Side-chain replacements in a nanobody against Bacteroidota shikimate kinase

Target, shikimate kinase from Bacteroidota: MLIFLIGYMASGKSSVGPRLANELGFNFVDLDDLIEEKYRVSIKDFFQKYGENQFRILENRMLHQTFQLSNTVIATGGGTACYFDNMGLMNQHGLTIYFKQGIEELYQRLKQSKKPRPMLSSSSEAELKKEIQRHLNQRIPYYEKAHLIYDEHQMNIHQLAEAVLRYENQY

Starting nanobody, numbered sequentially along the chain: QVQLVESGGGLVQAGGSLRLSCAASGITVSNYIMAWYRQDPGKQRALVARIYRSGGTFYDDSVKGRFTISRDNAKNTVHLQMNSLKPEDTAVYYCNARRGSNKEDYWGQGTQVTVSS

The two are predicted to dock like this:
Amino acid sequence: MLIFLIGYMASGKSSVGPRLANELGFNFVDLDDLIEEKYRVSIKDFFQKYGENQFRILENRMLHQTFQLSNTVIATGGGTACYFDNMGLMNQHGLTIYFKQGIEELYQRLKQSKKPRPMLSSSSEAELKKEIQRHLNQRIPYYEKAHLIYDEHQMNIHQLAEAVLRYENQY
Amino acid sequence: QVQLVESGGGLVQAGGSLRLSCAASGITVSNYIMAWYRQDPGKQRALVARIYRSGGTFYDDSVKGRFTISRDNAKNTVHLQMNSLKPEDTAVYYCNARRGSNKEDYWGQGTQVTVSS
Repeated sequence: MLIFLIGYMASGKSSVGPRLANELGFNFVDLDDLIEEKYRVSIKDFFQKYGENQFRILENRMLHQTFQLSNTVIATGGGTACYFDNMGLMNQHGLTIYFKQGIEELYQRLKQSKKPRPMLSSSSEAELKKEIQRHLNQRIPYYEKAHLIYDEHQMNIHQLAEAVLRYENQY
Repeated sequence: QVQLVESGGGLVQAGGSLRLSCAASGITVSNYIMAWYRQDPGKQRALVARIYRSGGTFYDDSVKGRFTISRDNAKNTVHLQMNSLKPEDTAVYYCNARRGSNKEDYWGQGTQVTVSS
């Protein structure tokens, strides 16, 4: 069984994902880490040298390679579900979980993060929050196609794990 | 090679308590998702309680607050403490061990619990 974690950057996929995998006895893979390991380049350096279009092609190719895995939780990038037929392919090959976060929580996490923000350009706090909201609104239609929605304010990780097991039994 | 042996079932009056035990061999219970299921006559097995690898628990709403699942790693056993028993709790109770997907499921033979009114 494959489980794809989908959601905006800073939504908790890489922090909660390993914990979910451990509870289920699954492996954990981060798609961005897999790309960086295979090509021996950081995501930041790849964007700077080749641009977004080439990264999305590479991301799509690496996503296809994950379909051979078994019993694995795969954290995807914030944009993965939004390009090519990736969302449909993930729904076909595994269980998809949308990690839903509110705009204020996303903003605070992104403000505190030292990671590069190649898709966000604003320098003021008010402009940054507006940019995040607009960007999220463009992506929500893709994210909401997921099989399950995880909201940490409404359920804990064991309730999420139980939902995964219930879905597998129906499947 | 894997065996799950349930014990502690029996006949009890409504409002009473029972403690079910599941002794495992051929696996280490802390490496598995352990669960208790129940089966009513003519129905499929239904989840009662689960304990995850980290020790986190999940309960069916009908038993929440009355039943407690626990794990003793030293004795390689799982328990179900059943308090405030009702006639509706009458069923065969099964111990289950799974690792990840359903493809590595192990089941005990079951223990009968009968709650008289």

All structures and effects on binding were computed predictions, not measurements.

Mutant 1. With Arg53Gln in place, the binder was predicted to fall far short of the starting design. Arg53, in CDR2, had hydrogen-bonded to the backbone of target Asn22 and rested against Gly25. The mutant could not be placed reliably on the target, perhaps because glutamine is shorter and uncharged.

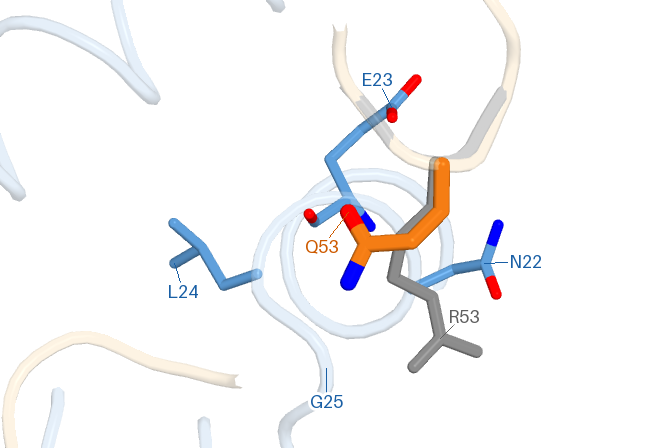
Arg53Gln laid onto the earlier pose near target Asn22 and Gly25, with the old side chain gray, the new one orange and target residues blue. Only one of the repeated predictions is pictured each time, with dashes for its possible hydrogen bonds; the text follows the consensus of the predictions, so the two can differ.

Mutant 2. Phe58Val in CDR2 and Ser101Leu in CDR3 were introduced together, and predicted affinity rose. Val58 kept phenylalanine's contact with target Glu162 and added His158. Ser101 had only grazed the target, whereas Leu101 lay against its Met1, Phe26, Leu165 and Glu168 and took over binder Gly100's backbone hydrogen bond to target Leu24. Binder Ile33 lost contact with Leu24. Covering this largely nonpolar patch plausibly helped, though neither replacement was tested alone. The mutant became the current lead.

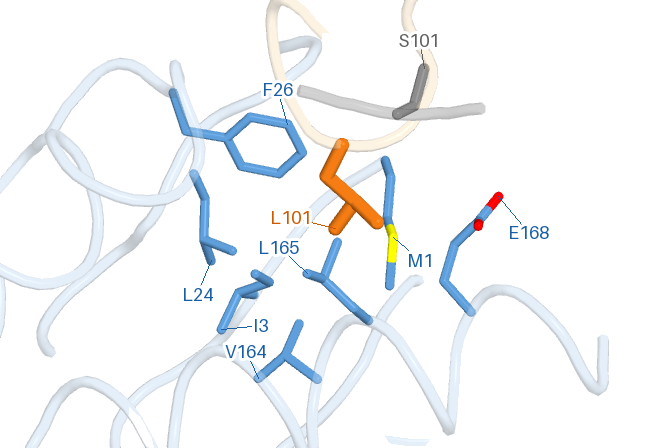
Ser101Leu with target Met1, Leu24, Phe26, Leu165 and Glu168.

Mutant 3. For Tyr52Ile, the computed affinity was severely compromised. Tyr52, in CDR2, had bridged helical target residues Glu23, His158, Ala161 and Leu165 while hydrogen-bonding to the side chain and backbone of Glu162. Isoleucine has neither the broad ring nor the hydroxyl, which may explain why no dependable complex emerged.

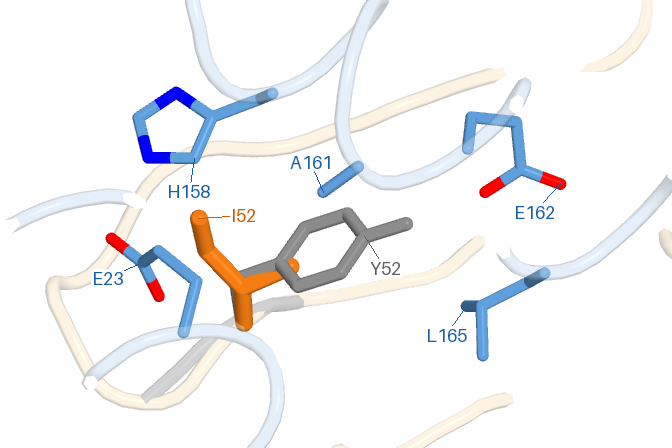
Tyr52Ile laid onto the earlier pose near target Glu23, His158, Glu162 and Leu165.

Mutant 4. Carrying Arg98Pro, the binder appeared in the model to underperform the current lead by a wide margin. Arg98, in CDR3, had formed a salt bridge with target Glu168. Proline removes that charge and constrains the backbone, and either could account for the mutant's lack of a credible binding mode.

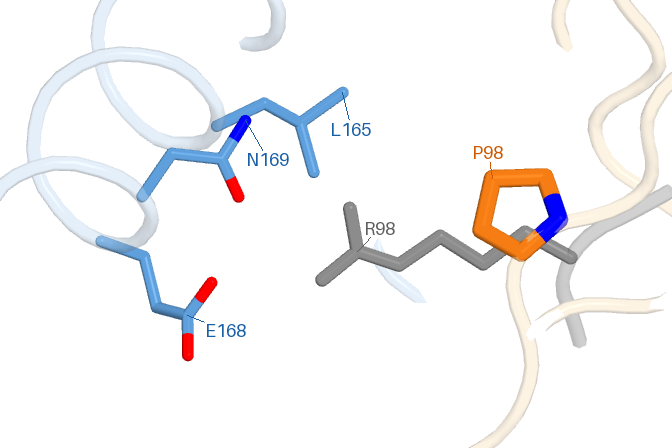
Arg98Pro laid onto the earlier pose near target Leu165 and Glu168.

Mutant 5. The binder was modified through Arg98Gln and Asn102Arg, and its predicted affinity fell. Gln98 gave up the salt bridge to target Glu168 and found no stable partner. Arg102, also in CDR3, paired with Glu168, which Asn102 had only brushed. Moving the positive charge along the loop was apparently not an even exchange.

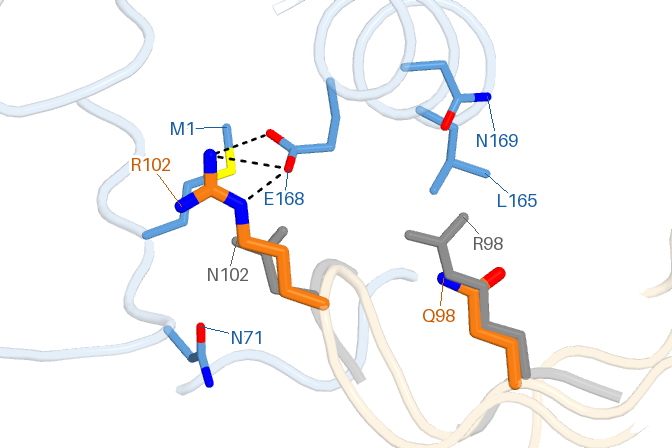
Arg98Gln and Asn102Arg with target Asn71, Glu168 and Asn169.

Mutant 6. The modelled affinity for Arg53Lys was reduced. Lys53 kept the bond from its backbone to target Glu23 but lost arginine's hydrogen bond to the backbone of Asn22. A new backbone hydrogen bond from binder Asn102 to target Glu168 seemingly did not compensate. Mutant 2 remained the current lead.

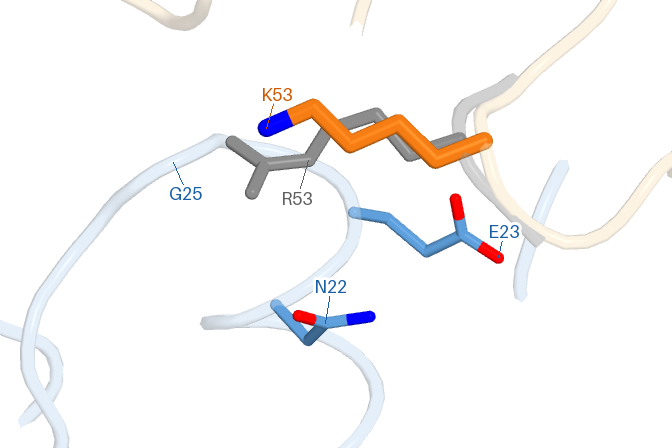
Arg53Lys with target Asn22, Glu23 and Gly25.

Mutant 7. With Ile33Leu in CDR1, the binder was expected to outbind the current lead. Ile33 had only skimmed target Glu23, and Leu33 lay just as lightly against Glu23 and Leu165. Elsewhere, binder framework residue Leu47 came into contact with target Glu162. These small changes did not clearly explain the gain, which may have been indirect. Leu33 was carried forward.

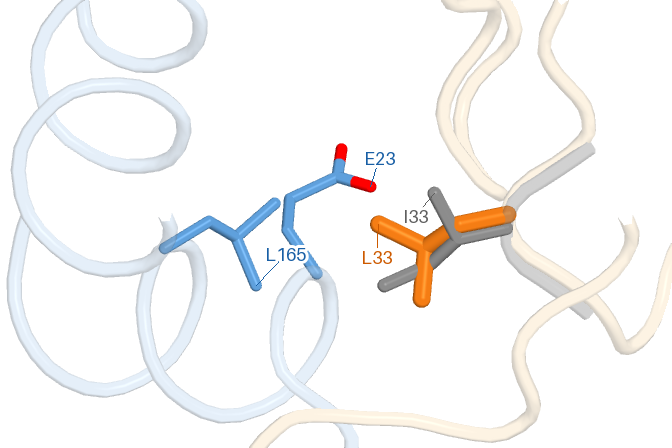
Ile33Leu with target Glu23 and Leu165.

Mutant 8. Val58Ile and Leu101Phe were made together, and predicted affinity dropped. Both larger side chains reached further across the target, Ile58 to Gln159 and Phe101 to Val164. However, position 101 lost its backbone hydrogen bond to target Leu24, and binder Leu47 left target Glu162. The added bulk may have shifted the fit, but neither replacement could be singled out.

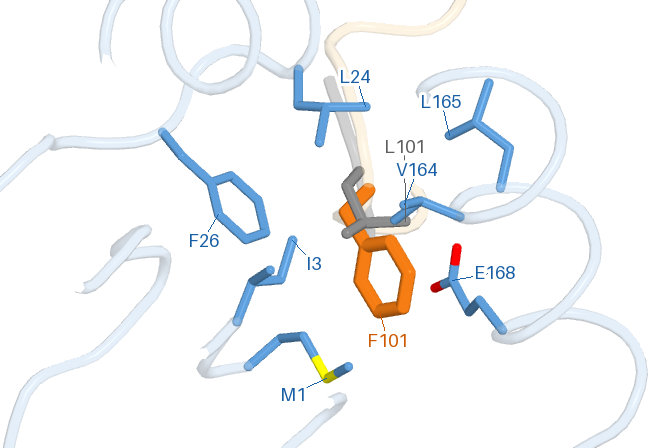
Leu101Phe with target Met1, Leu24, Phe26, Val164 and Leu165.

Mutant 9. For Arg53Lys, now alongside Leu33, the computed affinity was improved. This time lysine preserved the hydrogen bond to the backbone of target Asn22. It lost arginine's bond to the Glu23 backbone, but lay against that residue and still bonded to it through its own backbone. Binder Leu101 also settled against target Leu24. The contrast with mutant 6 suggested that lysine's value depended on its surroundings, possibly on whether it could reach Asn22. This became the current lead.

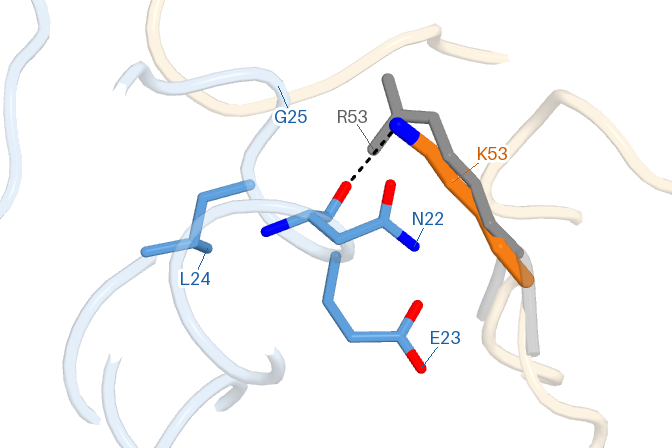
Arg53Lys with target Asn22, Glu23 and Leu24.

Mutant 10. With Arg98Leu and Leu101Ala in place, the binder was predicted to trail the current lead by far. Leu98 met target Leu165 but could not form the Glu168 salt bridge. Ala101 retained target Leu24 and Phe26 while losing Met1, Leu165 and Glu168. Binder Asn102 picked up Met1, but CDR2 loosened, with Lys53 and Ser54 giving up hydrogen bonds to target Asn22 and Glu23, respectively. The lost charge and lost nonpolar surface could both have contributed.

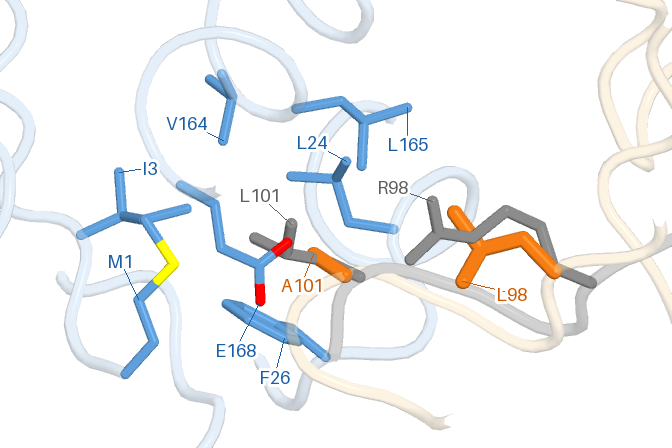
Arg98Leu and Leu101Ala with target Met1, Phe26, Leu165 and Glu168.

Mutant 11. The binder was altered by Tyr52Lys, and its modelled affinity fell sharply. No trustworthy complex was obtained. Lysine might in principle have paired with target Glu23 or Glu162, but a flexible charged chain was probably a poor substitute for a ring spanning His158, Ala161 and Leu165. As with isoleucine, the result pointed to a need for tyrosine's shape and hydrogen bonding.

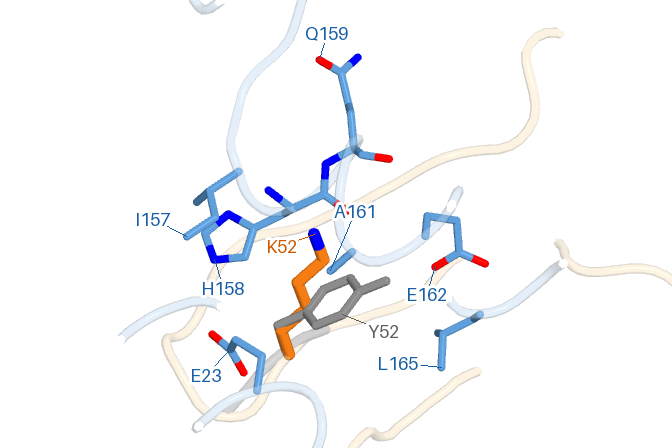
Tyr52Lys laid onto the earlier pose near target Glu23, His158, Ala161 and Glu162.

Mutant 12. Predicted affinity for Gly56Thr was heavily impaired, and the binder's position became uncertain. Gly56, in CDR2, had made only glancing contact with target His158, too little to explain the loss. A branched side chain may have crowded the target, or the loop may have required a backbone conformation that favors glycine.

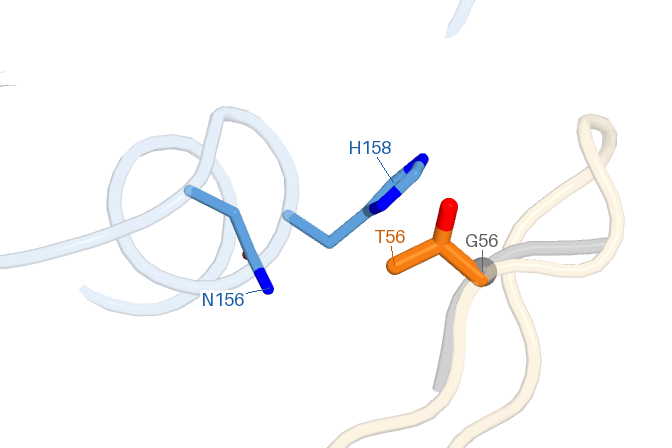
Gly56Thr laid onto the earlier pose near target Asn156 and His158.

Mutant 13. With Arg50Thr, the binder appeared computationally far weaker than the current lead. Arg50, in CDR2, had formed a salt bridge with target Glu162 and lain against both it and Leu165. Short, neutral threonine presumably could not fill either role, and the model found no convincing arrangement.

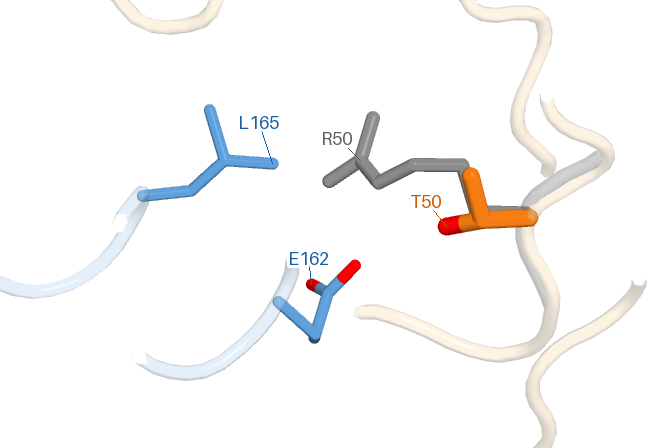
Arg50Thr laid onto the earlier pose near target Glu162 and Leu165.

Mutant 14. The replacement Leu101His was made, and expected affinity declined. His101 kept the backbone bond to target Leu24 and gained hydrogen bonds to Asn71 and Glu168, but lost Met1 and Leu165. Binder Leu47 also parted from target Glu162, and Lys53 from the Asn22 backbone. New polar bonds apparently did not make up for leucine's hydrophobic fit.

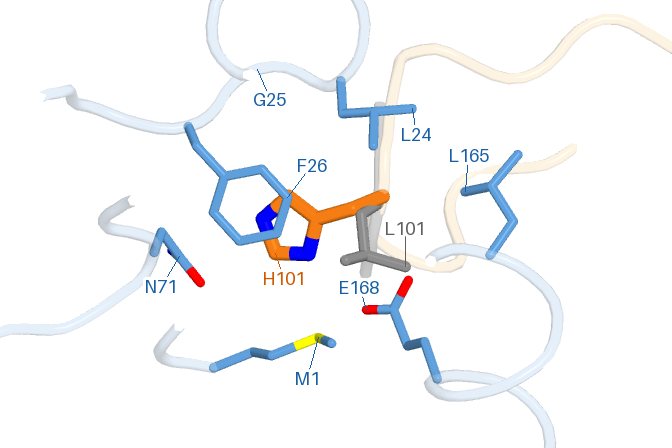
Leu101His with target Met1, Leu24, Asn71, Leu165 and Glu168.

Mutant 15. For Arg50Ser, the computed affinity was greatly diminished, with no reliable docking. Like threonine, serine lacks the charge to pair with target Glu162 and the length to cover Leu165. The two mutants together suggested that a small hydroxyl side chain could not stand in for arginine.

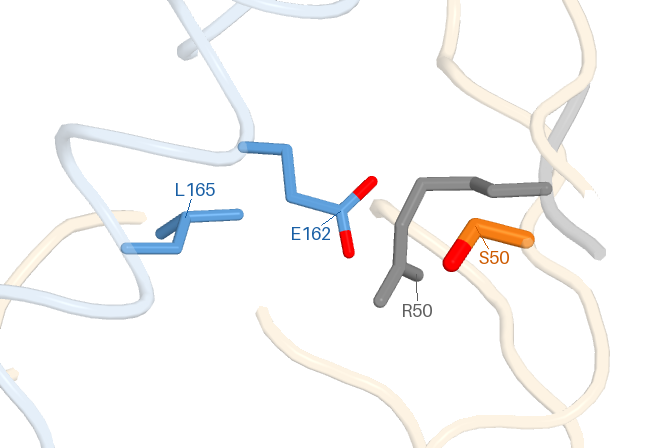
Arg50Ser laid onto the earlier pose near target Glu162 and Leu165.

Mutant 16. With Asn102Lys in place, the binder was predicted to underperform the current lead. Asn102 had hydrogen-bonded through its backbone to target Glu168 and also to the backbone of Asn169. Lys102 traded these bonds for a salt bridge with Glu168, while binder Leu101 gained target Val164. Since Arg98 already paired with Glu168, another positive charge may have added little.

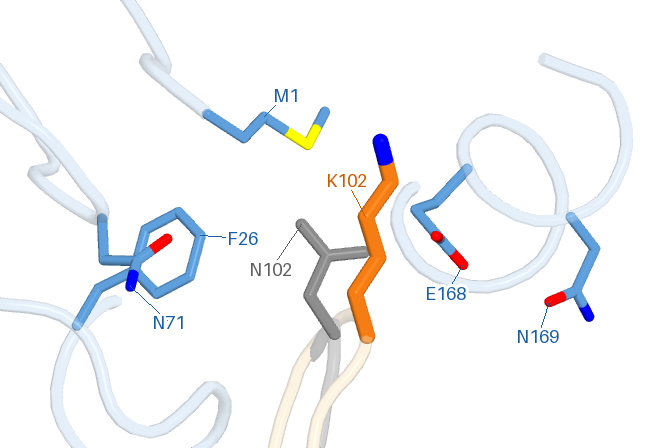
Asn102Lys with target Glu168 and Asn169.

Mutant 9 was the best design overall, carrying Ile33Leu, Arg53Lys, Phe58Val and Ser101Leu. Its interface was modelled with confidence, and it was predicted to bind far better than the starting nanobody.

Final sequence: QVQLVESGGGLVQAGGSLRLSCAASGITVSNYLMAWYRQDPGKQRALVARIYKSGGTVYDDSVKGRFTISRDNAKNTVHLQMNSLKPEDTAVYYCNARRGLNKEDYWGQGTQVTVSS

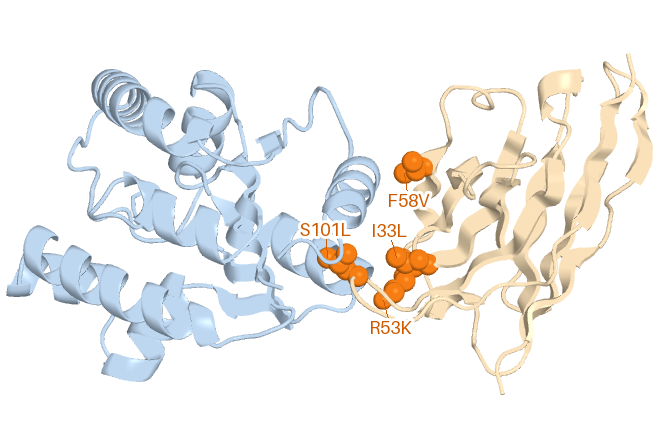
The whole final complex, with the target pale blue, the binder pale orange and side chains that differ from the start as orange spheres.

The predictions favored a binder that paired charges with the target's glutamates and covered the nonpolar surface beside them. In CDR2, they favored Arg50 against target Glu162, Tyr52 spanning from Glu23 to Leu165, and glycine at 56. Position 53 suited a long, positive side chain reaching the target's Asn22 backbone, with lysine preferred only alongside Leu33. Ser54, never varied, hydrogen-bonded to target Glu23 and His158, and Val58 lay against His158, Gln159 and Glu162.

In CDR3, the predictions favored Arg98 paired with target Glu168, neutral Asn102 bonding to Glu168 and Asn169, and a medium-sized aliphatic residue at 101 covering Met1, Leu24, Phe26 and Leu165 while keeping its backbone bond to Leu24. They disfavored removing the charge at binder positions 50, 53 or 98, replacing Tyr52, enlarging Gly56 and adding a positive charge at 102. Histidine at 101 also fared worse, as did alanine and phenylalanine, although those two were tested only with other replacements.